Client: My target is a PRC-barrel domain-containing protein from Mycoplasmatota, possibly just one domain of it, and my binder is a nanobody.

Target sequence: MMRLSEMQHKDIIDLNGNKIGNIIDVKIDEKGNLLSLIVEQQKTLFRFSSKDIETEITWDKIETIGVDVILVKM

Starting nanobody: QVQLQESGGGVVGPGGSLRLACAFSGRTSGLITSAWFRQTPGEERDFVAAIVVSSDTTSYGDFVEGRFTITRDNAKNTVNLQMNFLKPEDTADYYCAAIDDRGAKAVYSYWGQGTQVTVSS

Structure prediction before any mutation:
């Protein structure tokens, strides 16, 4: 069993070695089932004026949940 | 902590085959994925293939087009890349790499020294 707060600090990365970002939100259905994670690349100290891009990751794309990393197959 | 050593590179004609191997030594228990990359001089490394330690799920770069197969051999502690139908554009240094489940400054934190593959007519 894992709390969402424990997952939020982990970096989401794909198999190609790209950092997707970190969890900022989730989608749940009317019955409380978790459907997907909403992931956003964290900004640096210098904010770029463009809006951050969110990526939706359905649960089936998660390959491994490690100590500091969540590995996904996009 | 973990060391990676590639082997199996060489010279082959177009349409030929090679099998690359990556041997792991040291502490391998925290690795979550292993991969192959390739690089030509003056260019960035290109993703070739990856295999997930827990599930053997694989991923391939688009240019592979079904010609290469990545596999793991737990008994020999190796990750292998079978390369078939080789083309001159596959000529590159091939590197194996791995991701640890403990995040670091780089996603693929462990790298081998590379093995040269040359496909010439």
């Amino acid at each position: 069993m894992m709390r969402l707060s424990e997952m939020q600090h982990k970096d989401i990365i794909d198999l190609n070695g790209n950092k997707i970002g970190n969890i900022i939100d989730v989608k749940i259905d009317e019955k409380g089932n978790l459907l997907s994670l909403i992931v956003e690349q964290q900004k640096t100290l210098f904010r770029f004026s463009s809006k951050d891009i969110e990526t939706e990751i359905t649960w089936d794309k998660i390959e491994t949940i490690g100590v500091d990393v969540i590995l996904v197959k996009m | 902590q973990v060391q990676l050593q590639e082997s199996g590179g060489g010279v082959v004609g177009p349409g030929g085959s090679l099998r690359l191997a990556c041997a792991f030594s040291g502490r391998t228990s925290g690795l979550i994925t292993s991969a192959w990359f390739r690089q030509t001089p003056g260019e960035e490394r290109d993703f070739v293939a990856a295999i997930v330690v827990s599930s053997d799920t694989t991923s391939y770069g688009d240019f592979v087009e079904g010609r290469f197969t990545i596999t793991r051999d737990n008994a020999k502690n190796t990750v292998n890349l079978q390369m078939n139908f080789l083309k001159p554009e596959d000529t590159a240094d091939y590197y194996c790499a791995a991701i640890d489940d403990r995040g670091a400054k780089a996603v693929y934190s462990y790298w081998g020294q590379g093995t040269q593959v040359t496909v010439s007519s």

Where does it sit?

Consultant: It covers target strands bearing Ile13, Glu63, Thr64, Leu71 and Lys73, plus the loops around Leu15 and Val67. Numbering is sequential along each chain, with no antibody scheme, and every mutation is on the binder. All structures and outcomes here are computed predictions, untested by experiment.

Client: What about S54A with Y108N? Ser54 in CDR2 grazes the target's Glu63 and Thr64. Tyr108 in CDR3 hydrogen-bonds to the target's Leu15 backbone and rests against Gly17.

Consultant: The pair is computed to be strongly unfavorable, and no reliable binding mode emerges. Asparagine may be too short to replace the tyrosine, though this design cannot separate the two mutations.

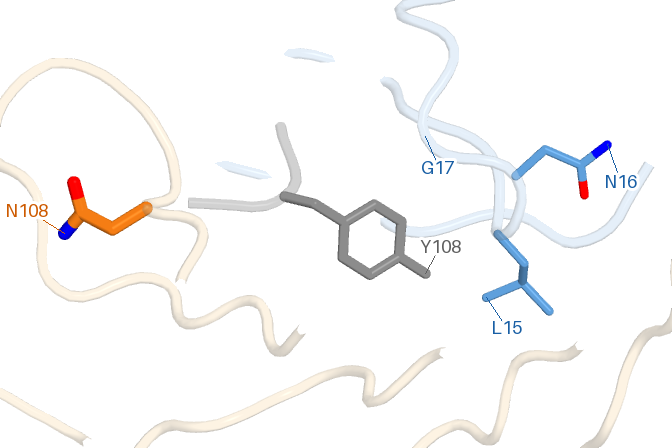
Y108N, overlaid on the parent's pose, near target Leu15, Asn16 and Gly17, with the old side chain gray, the new one orange and target residues blue. Each close-up shows one of several predicted models, with close polar atoms joined by dashes; only those that persist from model to model count as bonds in the text.

Client: And G103I? This CDR3 glycine hydrogen-bonds through its backbone to the target's Asp68.

Consultant: It comes out neutral. Isoleucine makes no lasting target contact, perhaps because a hydrocarbon offers little to an acidic neighbor.

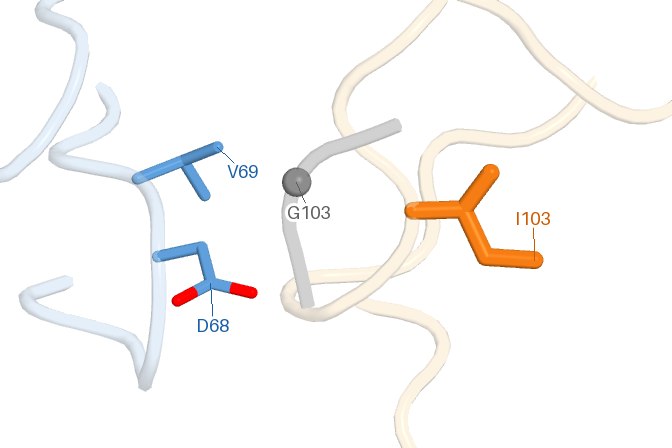
G103I beside target Asp68 and Val69.

Client: What does S109Q do? Ser109, in CDR3, has no stable contact with the target.

Consultant: The mutation is computed to be favorable, and this design becomes the parent, the one that new mutations are made on and compared with. Gln109 makes no stable contact either, but binder Thr33 and Ala50 now meet the target's Leu15, and the binder's Lys105 backbone bonds to target Lys19. The effect is probably indirect, perhaps through loop positioning.

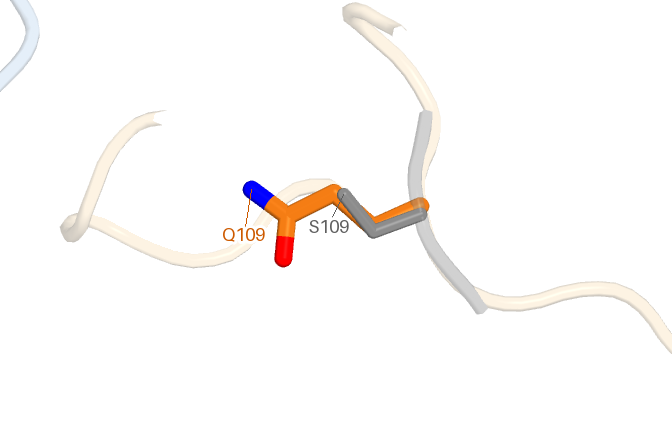
S109Q, with no target residue near enough to draw.

Client: Suppose I combine G103Y and K105Q in CDR3, where the old residues make those backbone bonds to target Asp68 and Lys19?

Consultant: The prediction is essentially unchanged. Tyr103 keeps the bond to Asp68 and leans on the target's Asp11, while Gln105 loses hold of Lys19. A gain and a loss may cancel, or both may matter little.

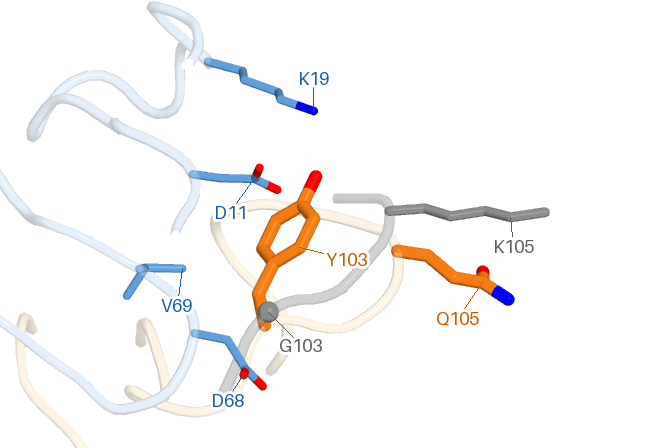
G103Y and K105Q with target Asp11, Lys19, Asp68 and Val69.

Client: How about G103R alone, at the glycine bonded to target Asp68?

Consultant: This is computed to be favorable and gives a new parent. Arg103 keeps that backbone bond, lies against the target's Asp11 and Asp68, forms a salt bridge with Asp11 and hydrogen-bonds to the His9 backbone. Binder Lys105 loses its bond to target Lys19. A long, positive hydrogen-bond donor plausibly suits this acidic patch better than isoleucine or tyrosine.

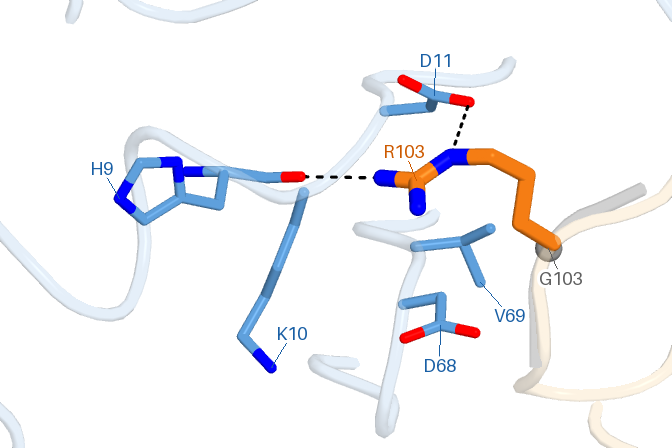
G103R among target His9, Lys10, Asp11 and Asp68.

Client: What about S54A by itself? In this parent, Ser54 hydrogen-bonds to the target's Thr64.

Consultant: The computed effect is neutral. Alanine only brushes Thr64, so that bond seems dispensable. This points to Y108N as the likelier cause of the earlier pair's loss, although the parent differs.

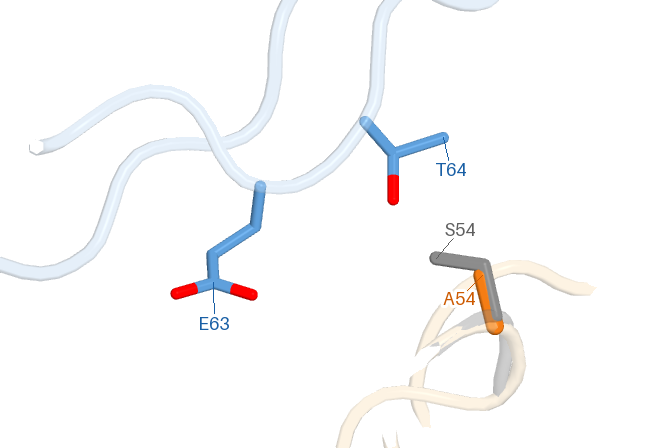
S54A next to target Glu63 and Thr64.

Client: And V107G? This CDR3 valine sits against the target's Ile13 and Gly17.

Consultant: That is computed to be unfavorable. Glycine hardly reaches either residue. Despite some new contacts elsewhere, binder Ile99 leaves target Ile13, and binder Thr33 and Ala50 leave Leu15. The valine's nonpolar bulk probably helps seat the surrounding interface.

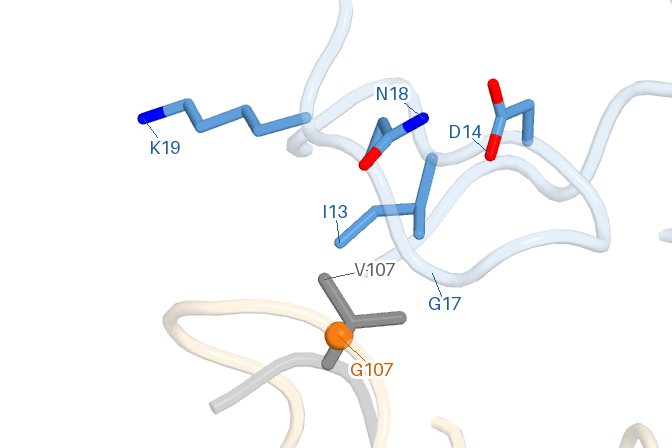
V107G near target Ile13, Gly17 and Lys19.

Client: What happens with V52L? Val52 in CDR2 nestles among the target's Leu15, Glu63 and Leu71.

Consultant: The predicted result is strongly unfavorable. Leucine touches the same residues, but binder Ser55 and Thr57 lose their hydrogen bonds to target Glu63, and Ser54 loses its bond to Thr64. The longer side chain probably props CDR2 away from its polar partners.

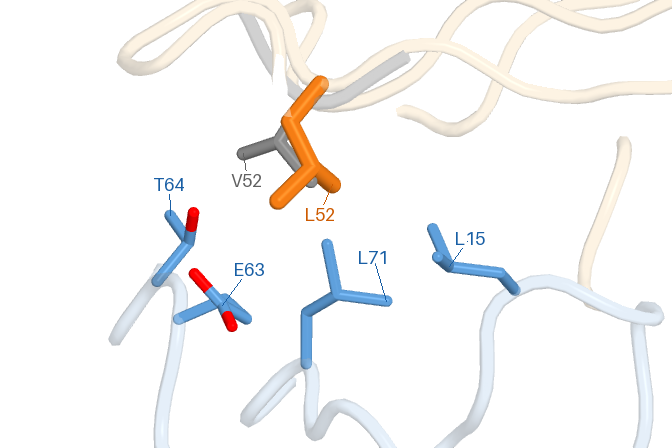
V52L among target Leu15, Glu63, Thr64 and Leu71.

Client: And R102F, where the CDR3 arginine lies against the target's Val67?

Consultant: It is computed to be highly unfavorable, with no dependable placement of the binder. A rigid ring may fit poorly where a flexible chain lay, but there are no trustworthy contacts to confirm that.

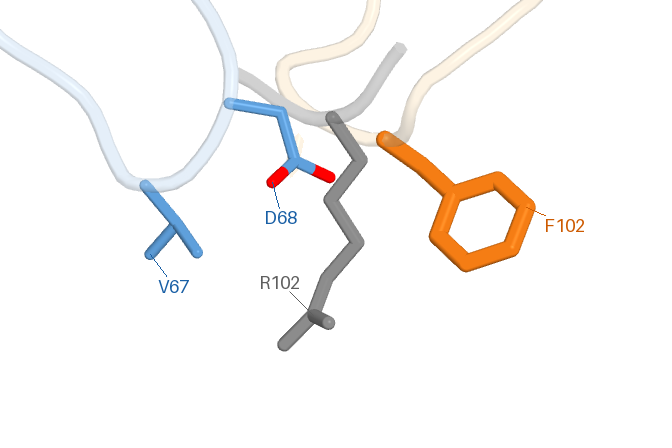
R102F beside target Val67 and Asp68.

Client: How does S55D fare? Ser55 in CDR2 hydrogen-bonds to the target's Glu63.

Consultant: Unfavorably, in the prediction. Aspartate replaces a hydrogen-bond donor with a negative charge close to Glu63, so repulsion is the likely cause. Binder Ser54 also loses its bond to target Thr64.

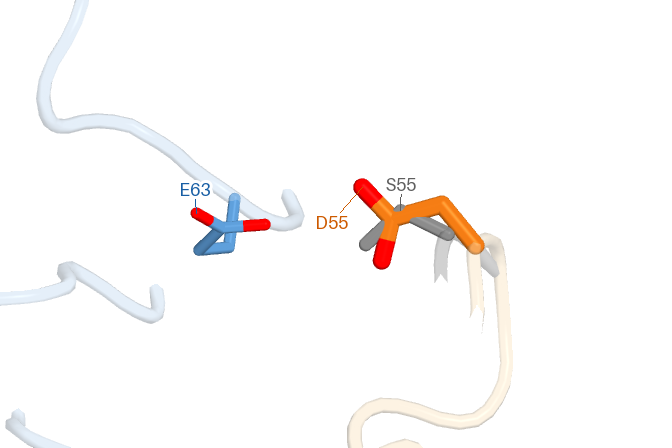
S55D next to target Glu63.

Client: What about S59K with D101E? Ser59 in CDR2 touches target Leu15. Asp101 in CDR3 lies along target Gly66 and Val67, bonding backbone to backbone with Val67 and Asp68.

Consultant: Together they are computed to be favorable, and both carry forward in the new parent. Lys59 keeps the Leu15 contact and adds a hydrogen bond to the target's Asn16. Glu101 keeps its packing and its backbone bond to Asp68, and now uses its side chain to bond to the Val67 backbone. Binder Arg103 gains a bond to the Asp68 backbone but packs less against Asp11, and the bond from Ser54 to target Thr64 goes. Extra reach may help at both positions, but neither mutation can be credited alone.

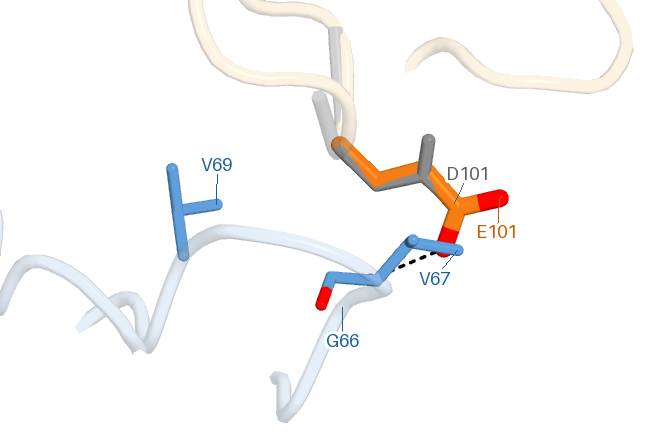
D101E along target Gly66, Val67 and Val69.

Client: Suppose I pair T33F with R102Y? Thr33 in CDR1 touches target Leu15, and Arg102 touches target Val67.

Consultant: A strongly unfavorable outcome is computed. Phe33 meets the target's Leu15 and Leu71, and Tyr102 still meets Val67. However, binder Phe47 and Ala50 come off Leu15, and Thr57 comes off target Lys73. Phe33 may crowd the area around Leu15, but given R102F, the ring at 102 is also suspect.

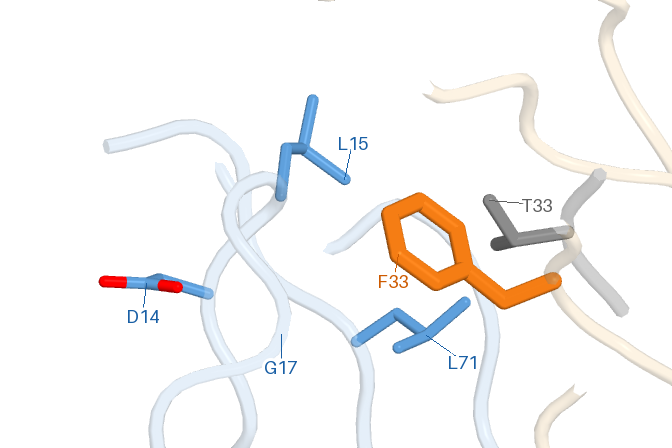
T33F near target Asp14, Leu15, Gly17 and Leu71.

Client: And D100V? Asp100 in CDR3 only skims the target's Val69.

Consultant: The prediction is unfavorable. Valine likewise skims Val69, binder Val107 gains contact with target Asn18, and Arg103 loses its bond to the target's Asp68 backbone. Direct contacts explain little here, so the aspartate may be supporting the loop's shape.

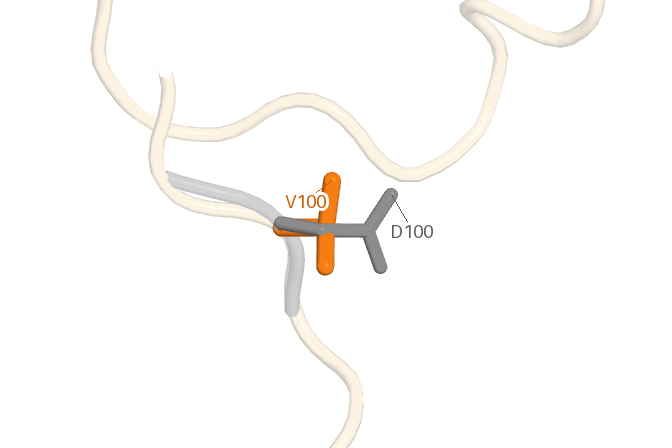
D100V, with no target residue close enough to show.

Client: What does V107I do to the valine's contact with target Ile13 and Gly17?

Consultant: It is computed to be neutral. Isoleucine keeps both contacts and extends to the target's Asn18 and Lys19. A similar branched, nonpolar side chain seems to do the same job, and the added contact brings no clear gain.

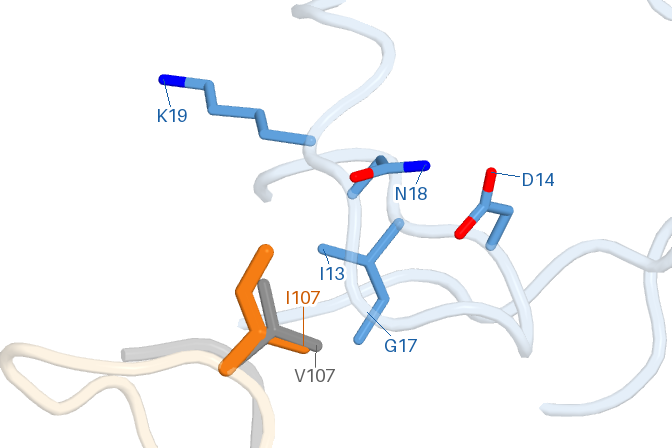
V107I with target Ile13, Gly17, Asn18 and Lys19.

Client: And V107H, replacing the same valine against target Ile13 and Gly17?

Consultant: That one is computed to be unfavorable. Histidine touches the target's Gly17 and Lys19 but leaves Ile13. As with glycine, binder Ile99 loses Ile13, and Thr33 and Ala50 lose Leu15. Taken together, these designs suggest that position 107 needs aliphatic contact with Ile13.

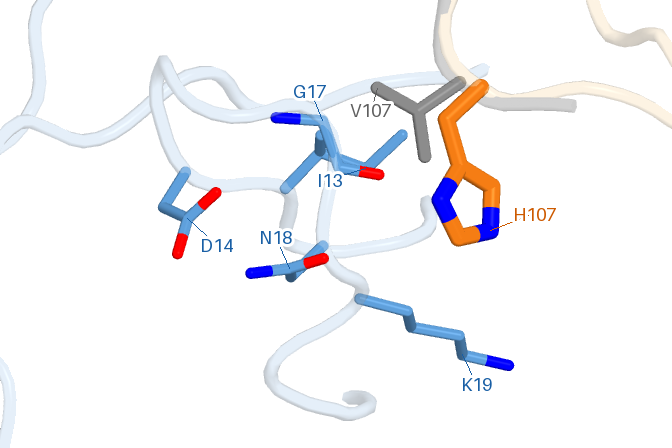
V107H near target Ile13, Gly17 and Lys19.

Client: How about E101M? Glu101 lies along target Gly66 and Val67 and bonds to the Val67 and Asp68 backbones.

Consultant: The computed effect is highly unfavorable. Methionine is left with only a backbone bond to Val67. Binder Arg102 loses its Val67 contact, Arg103 its bond to the Asp68 backbone, and Thr58 its bond to target Lys73. Methionine has similar length but no carboxylate, which suggests that the acidic group helps organize this loop.

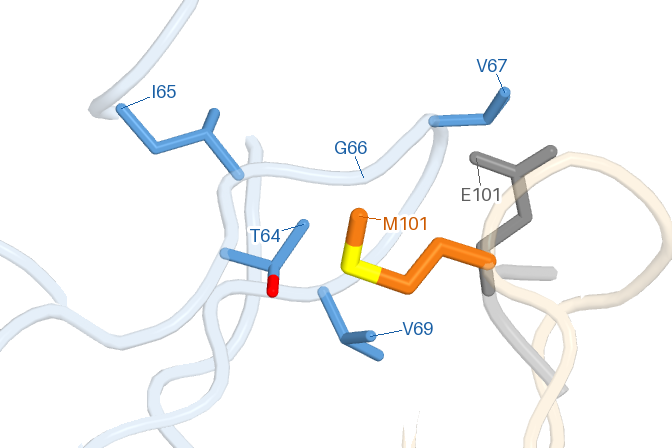
E101M beside target Thr64, Gly66, Val67 and Val69.

Client: What about T33A with R103Q? Thr33 touches target Leu15, while Arg103 forms a salt bridge with target Asp11 and bonds to His9 and Asp68.

Consultant: The pair is computed to be neutral, so the parent stays. Ala33 only grazes the target's Leu15 and Leu71. Gln103 hydrogen-bonds to Asp11 and keeps both packing and a backbone bond with Asp68, while binder Glu101 gains a backbone bond to target Val67. A long polar donor may suffice at 103 without a charge, though the two mutations could offset each other.

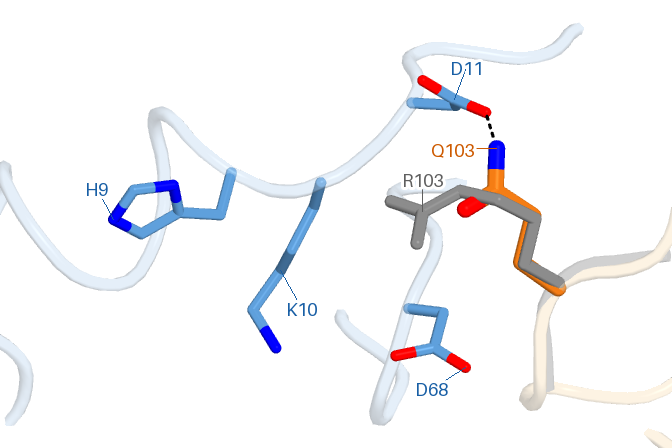
R103Q among target His9, Lys10, Asp11 and Asp68.

Client: And E101F, at the glutamate that holds the target's loop from Gly66 to Asp68?

Consultant: It is computed to be strongly unfavorable, and the binder finds no convincing position. Like methionine, phenylalanine lacks the carboxylate, and its bulk may also be hard to fit against this loop.

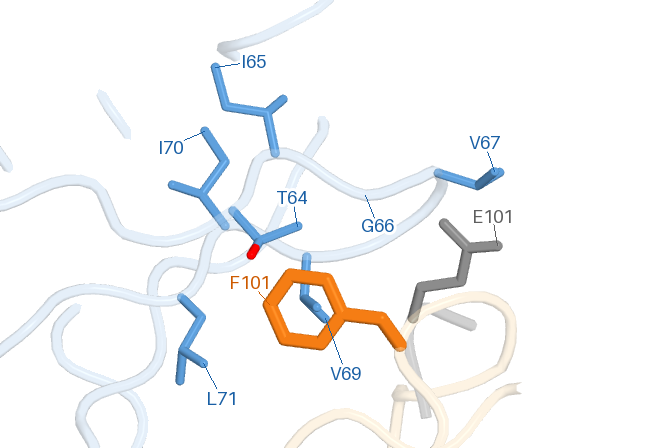
E101F near target Thr64, Gly66, Val67, Val69 and Leu71.

Client: Which design is best overall?

Consultant: The one carrying S59K, D101E, G103R and S109Q. It is computed to be far more favorable than the start, with a confidently predicted interface.

Final nanobody: QVQLQESGGGVVGPGGSLRLACAFSGRTSGLITSAWFRQTPGEERDFVAAIVVSSDTTKYGDFVEGRFTITRDNAKNTVNLQMNFLKPEDTADYYCAAIDERRAKAVYQYWGQGTQVTVSS

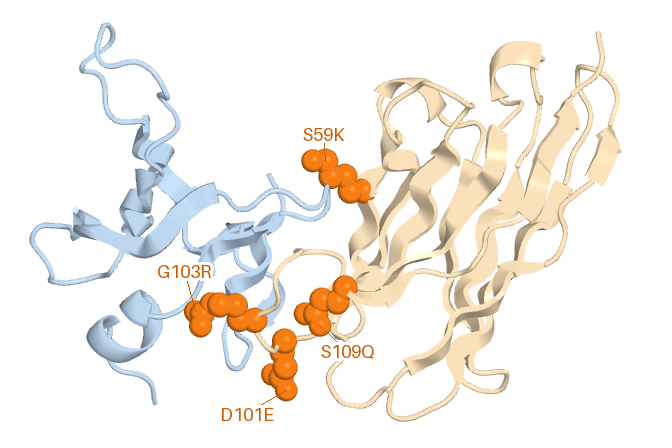
The whole final complex, with the target pale blue, the binder pale orange and the side chains that differ from the start as orange spheres.

Client: So what does this target want from a binder?

Consultant: The predictions favor a close nonpolar fit around the target's Leu15, Ile13 and Leu71. Binder Ile32, Thr33, Phe47, Ala50, Val52 and Ile99 supply it, along with valine or isoleucine at 107 and probably tyrosine at 108.

Around that patch, they favor hydroxyls at binder 55 and 57 for target Glu63, an acidic residue at 101 against the Val67 loop, and arginine, or possibly glutamine, at 103 toward target Asp11 and Asp68. They also favor keeping binder Asp100, Arg102 and Gln109, for reasons the contacts leave unclear. Lys59 reaches target Asn16, but its benefit is seen only together with Glu101.

The predictions argue against extra length at 52, negative charge at 55, nonpolar replacements at 100 or 101, and glycine or histidine at 107. They also warn against aromatic rings at 102 and, less certainly, at 33.